# Nanobody design against a Bacteroidales GNAT acetyltransferase

The target was a GNAT family N-acetyltransferase from Bacteroidales, possibly a single domain of the full protein.

Target sequence: MTERSKIIRFSACDIERLLFRMSSQFTPPLSQQVDIQGYASKLSEHAEFLIMDAEQVDSLVAFYTNHKEHKAYIPLVWVDGAKRRRGIGVRMLTELHRHIKSEGIETVGLEVHKNNSSAYSLYSRLGYRVVEDRNNKWLMCFDL

The site was mainly helical, with neighbouring loop and strand residues, and mixed basic side chains with nonpolar surface.

Starting nanobody: EVQLVESGGGLVQAGGSLRLSCVASGIDIDDLVMAWYRQPPGNERDWVATIYEDFTQYADSVKGRFTVSRDNAKNTLYLQMNSLEPEDTATYYCWDPDDDIWGQGTLVTVSS

All structures were predicted, and every outcome came from comparing computed interfaces rather than from measurement. Numbering runs sequentially along each chain, not by an antibody scheme. Each step was made on the best design so far, called the reference, and judged against it.

## CDR2 beside target Phe142

The first step was Gln57Leu in the binder's CDR2. The glutamine had hydrogen-bonded to target His97 and rested against His97 and Phe142. The substitution was predicted to stabilize the complex and entered the reference. Leu57 left His97 and lay against target Phe142 and Leu144, while binder Trp95 lost contact with target Arg86. Covering this hydrophobic patch was probably worth more than the hydrogen bond.

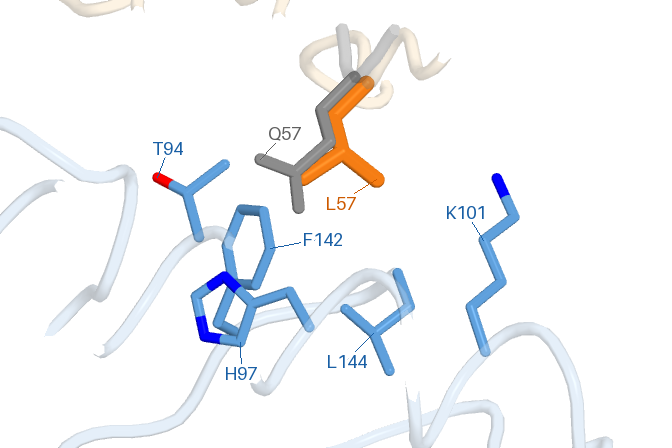
Gln57Leu, with the old side chain in gray, the new one in orange, and target Thr94, His97, Lys101, Phe142 and Leu144 in blue. Each close-up shows one of several predicted models, with close polar atoms joined by dashes; the text goes by what most predictions agree on, which may be fewer bonds.

## Around target Val90

Pro97Ile replaced a CDR3 proline that sat against target Val90. The variant came out far behind in the prediction. It could not be placed reliably on the target, perhaps because a bulky, branched side chain did not fit there.

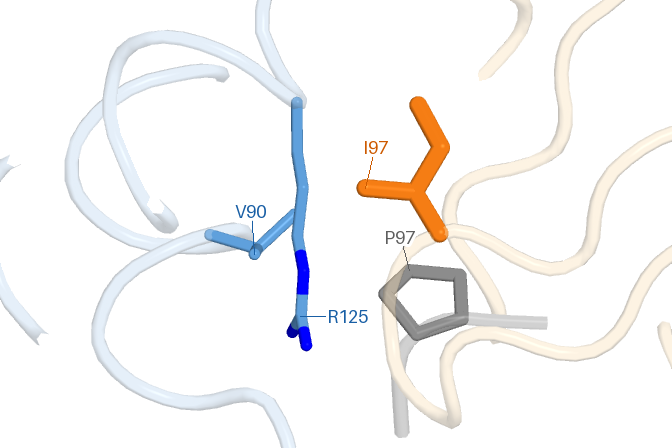
Pro97Ile with target Val90 and Arg125.

In CDR1, Val33Leu lengthened a side chain that touched target Val90 and Thr94. This design was expected to be a weaker binder. Leucine reached the same residues, so the contacts did not explain the loss.

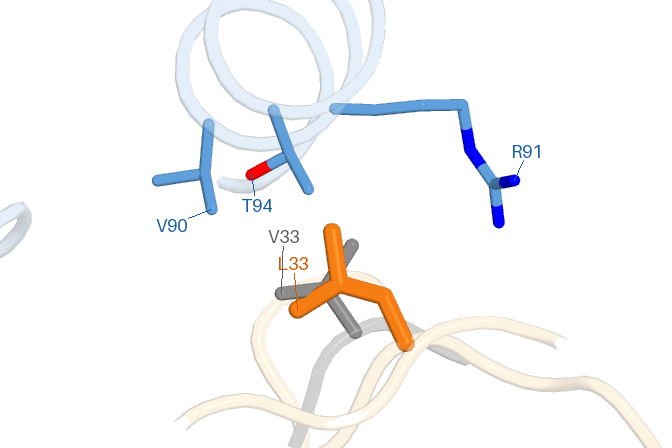
Val33Leu with target Val90, Arg91 and Thr94.

## CDR2 and CDR3 across the helical face

Leu57Glu + Trp95Glu put acids in place of the leucine on target Phe142 and Leu144 and the CDR3 tryptophan on target Arg125. The pair was predicted to destabilize the complex greatly, and no dependable binding mode emerged. A charge on the hydrophobic patch was a plausible cause, though this step could not separate the substitutions.

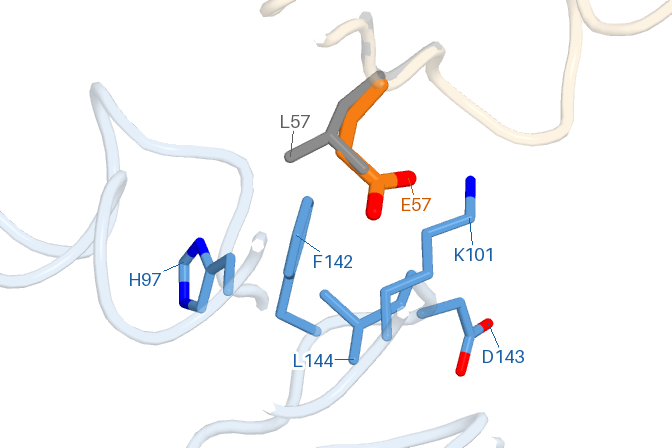
Leu57Glu, laid onto the earlier design's pose, with target His97, Lys101, Phe142, Asp143 and Leu144.

Tyr52Leu + Phe55Asn exchanged two CDR2 aromatics. Tyr52 had lain along target Thr94, Glu95 and Arg98, hydrogen-bonding to Glu95, and Phe55 had covered Thr94, His97, Arg98 and Lys101. A much weaker binder was expected, and its position on the target was uncertain. One or both rings probably supplied a broad surface that smaller side chains could not match.

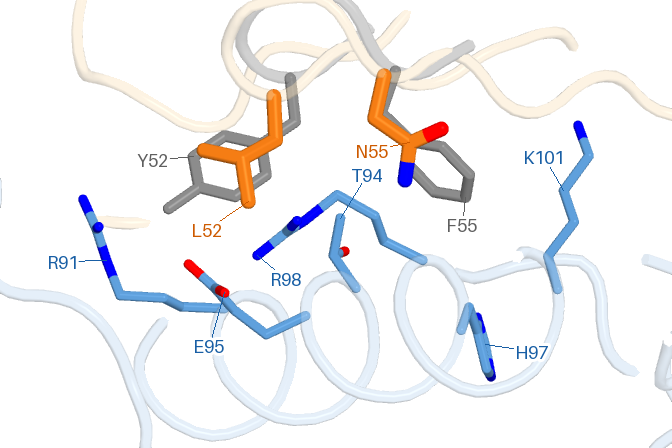
Tyr52Leu + Phe55Asn with target Arg91, Thr94, Glu95, His97, Arg98 and Lys101.

Phe55Ser + Asp100Gly changed the same phenylalanine along with a CDR3 aspartate that formed salt bridges to target Arg86 and Arg125. In the prediction it fell far behind the reference, with no trustworthy pose. Losing the ring, the charge pairing or both may have been responsible.

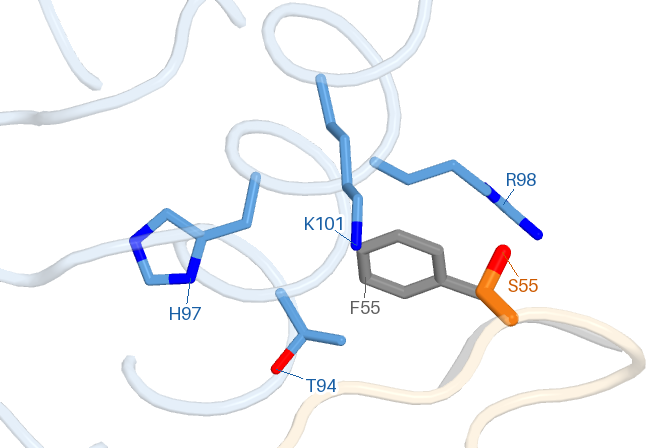
Phe55Ser, laid onto the earlier design's pose, with target Thr94, His97, Arg98 and Lys101.

Trp95Glu was then made alone, replacing the ring that leaned on target Arg125. It was predicted to destabilize the complex. Glu95 formed a salt bridge with Arg125, and binder Asp98 gained contact with target Gly87 and Val90, but binder Asp100 lost its bridge to Arg86. The new ion pair apparently did not repay what was lost. The setback was milder than with Leu57Glu + Trp95Glu, suggesting that Glu57 had added harm of its own.

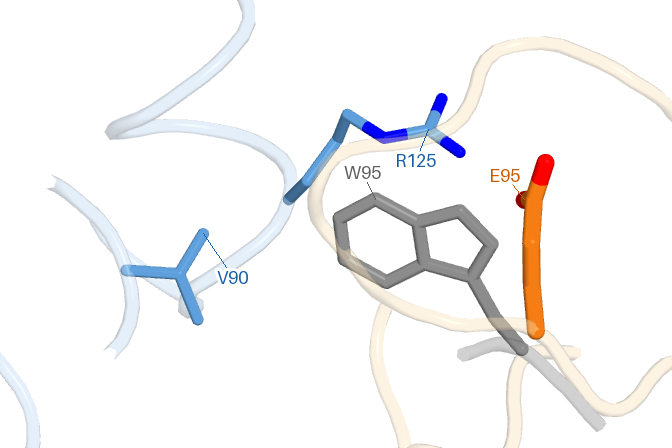
Trp95Glu with target Val90 and Arg125.

## The CDR1 rim and CDR3

Asp30Lys + Leu32Ile altered two CDR1 residues that had no lasting contact with the target. The pair came out ahead in the prediction, and both substitutions were carried forward. Neither new residue held a contact either, leaving the gain unexplained. An effect on loop shape or overall charge was possible, but neither substitution could be credited alone.

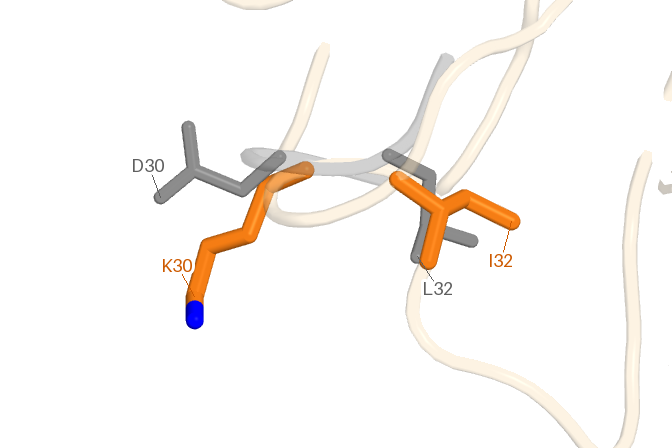
Asp30Lys + Leu32Ile, with no target residue near enough to draw.

Pro97Ser returned to the CDR3 proline, which in this reference touched target Val90 and shared a backbone hydrogen bond with Gly87. The variant was expected to be a stronger binder and became the reference. Serine kept the Val90 contact but not the hydrogen bond, so the contacts alone did not account for the gain. Taken with the isoleucine result, this suggested a position suited to a small side chain.

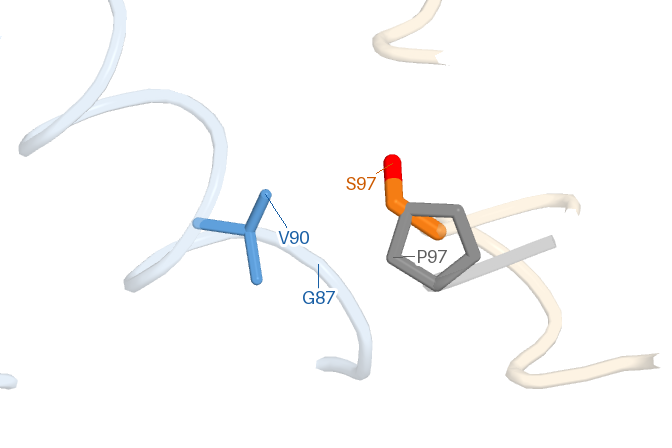
Pro97Ser with target Gly87 and Val90.

## From target Arg91 to Leu144

Asp54Leu + Leu57Phe combined two CDR2 substitutions. Asp54 had only grazed target Arg98, whereas Leu57 sat on Phe142 and Leu144. A large destabilization was predicted, and the binder had no reliable placement. Crowding at position 57 or loss of the aspartate could each have contributed.

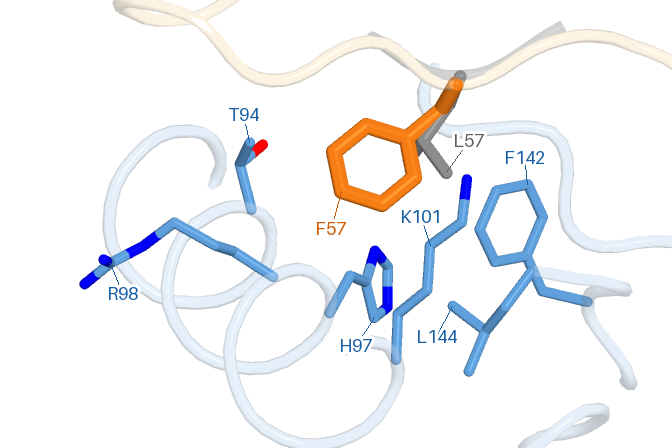
Leu57Phe with target Thr94, His97, Arg98, Lys101, Phe142 and Leu144.

Val33Ser + Leu57Ile put a polar residue where valine had met target Val90, Arg91 and Thr94, and swapped the leucine on Phe142 and Leu144 for its isomer. The prediction put this design far behind. With no credible pose to inspect, lost nonpolar contact at 33 and altered branching at 57 both remained possible causes.

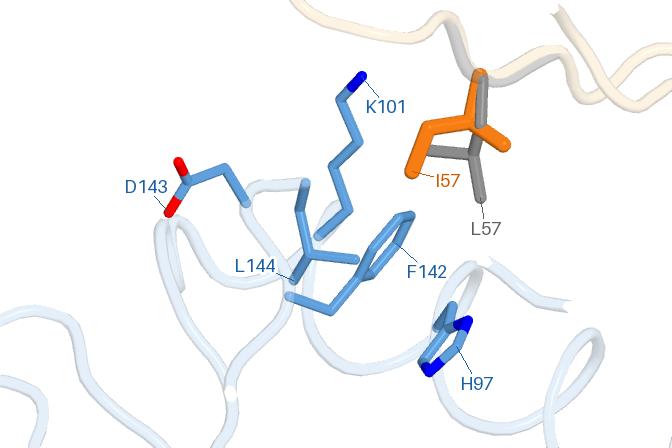
Leu57Ile, laid onto the earlier design's pose, with target His97, Lys101, Phe142, Asp143 and Leu144.

Asp54Tyr changed only the aspartate that brushed target Arg98. The result was expected to be a far weaker binder. Tyrosine found no steady partner, and so small a contact change hardly explained the drop. The aspartate may have supported the CDR2 turn or complemented the nearby positive charge.

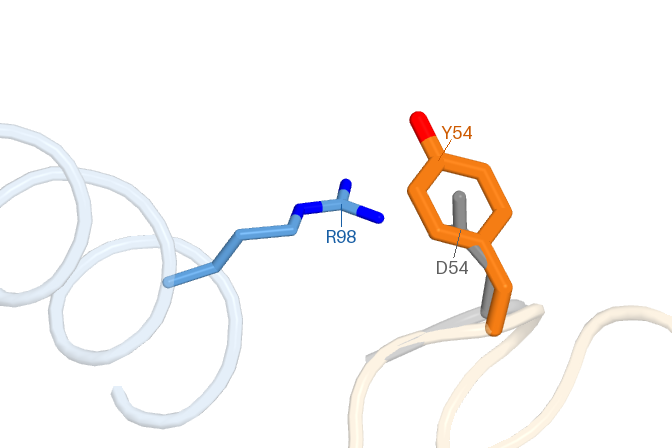
Asp54Tyr with target Arg98.

Phe55Tyr added a hydroxyl to the ring lying on target Thr94, His97 and Arg98. It was predicted to destabilize the complex sharply. Tyr55 retained Thr94 and Arg98 but lost His97, possibly because the ring shifted to make room for the polar group.

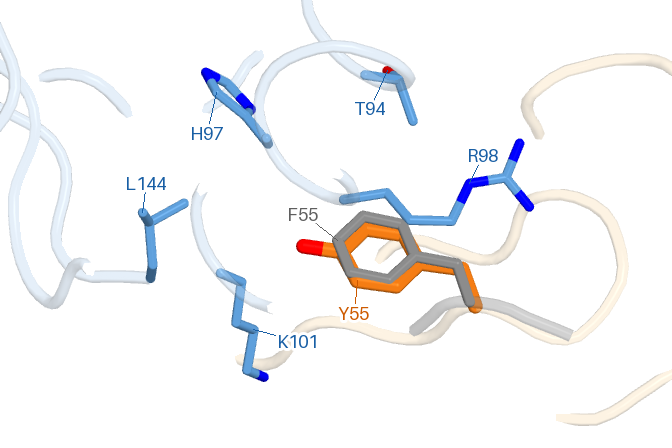
Phe55Tyr with target Thr94, His97, Arg98, Lys101 and Leu144.

Leu57Tyr placed an aromatic ring where leucine spanned target Phe142 and Leu144. It came out a long way behind in the prediction. Tyr57 touched only Phe142, while binder Glu53 gained a salt bridge to target Arg4 but also came near the like-charged Glu95. Tyrosine was probably too large or too polar for the patch.

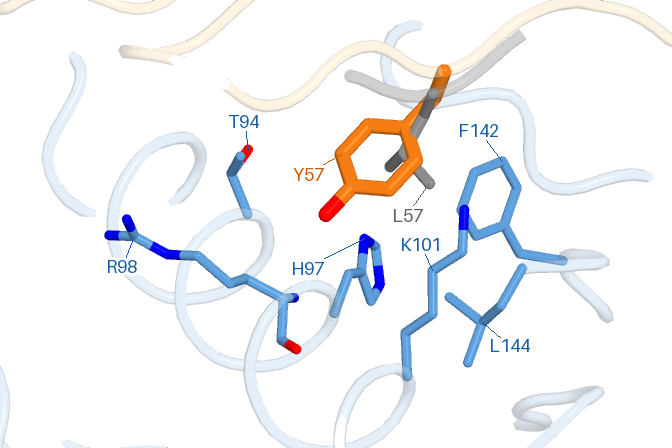
Leu57Tyr with target Thr94, His97, Arg98, Lys101, Phe142 and Leu144.

Asp31Pro replaced a CDR1 residue in glancing contact with target Arg91. The variant came out about level in the prediction, and the reference was kept. Proline touched Arg91 just as lightly, suggesting that the aspartate contributed little.

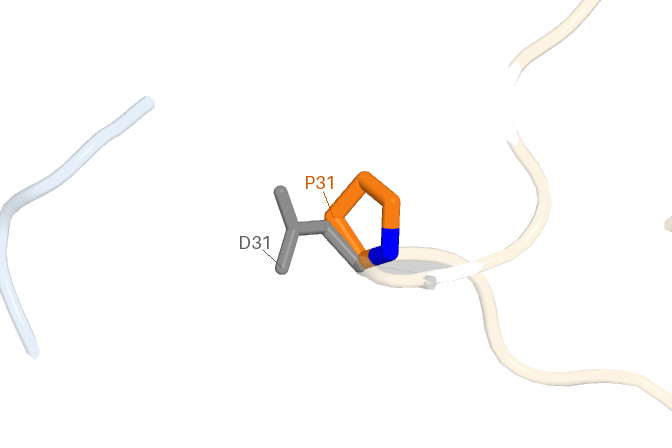
Asp31Pro, with no target residue close enough to show.

## The whole interface

The best design carried Asp30Lys + Leu32Ile + Gln57Leu + Pro97Ser. It was expected to be a much stronger binder than the starting nanobody, and its interface was modelled with confidence.

Final sequence: EVQLVESGGGLVQAGGSLRLSCVASGIDIKDIVMAWYRQPPGNERDWVATIYEDFTLYADSVKGRFTVSRDNAKNTLYLQMNSLEPEDTATYYCWDSDDDIWGQGTLVTVSS

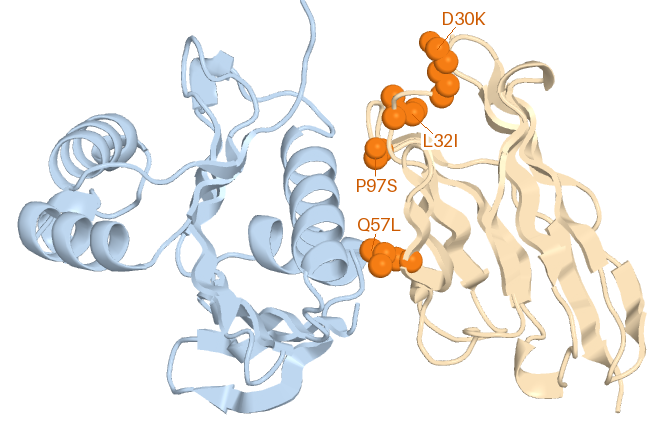
The final complex, with the target in pale blue, the binder in pale orange and the side chains that differ from the start as orange spheres.

The predictions favored a closely fitted nonpolar centre on the binder: leucine at 57 on target Phe142 and Leu144, phenylalanine at 55 on Thr94, His97 and Arg98, valine at 33 on Val90, Arg91 and Thr94, and tryptophan at 95 on Val90 and Arg125. A small serine did best at binder position 97. Binder Tyr52 also lay along the helix, but was never changed alone. Framework Tyr37 and Trp47, against target Arg125 and Phe142 respectively, went untested.

Around that centre, binder Glu53, Asp98 and Asp100 paired with target Arg98, Arg91 and Arg125, although their individual value was not isolated. The predictions also favored keeping Asp54 and taking Lys30 with Ile32, despite little or no direct contact. They disfavored extra bulk at binder positions 33 and 97, tyrosine at 54, 55 or 57, and glutamate in place of Trp95 or, probably, Leu57.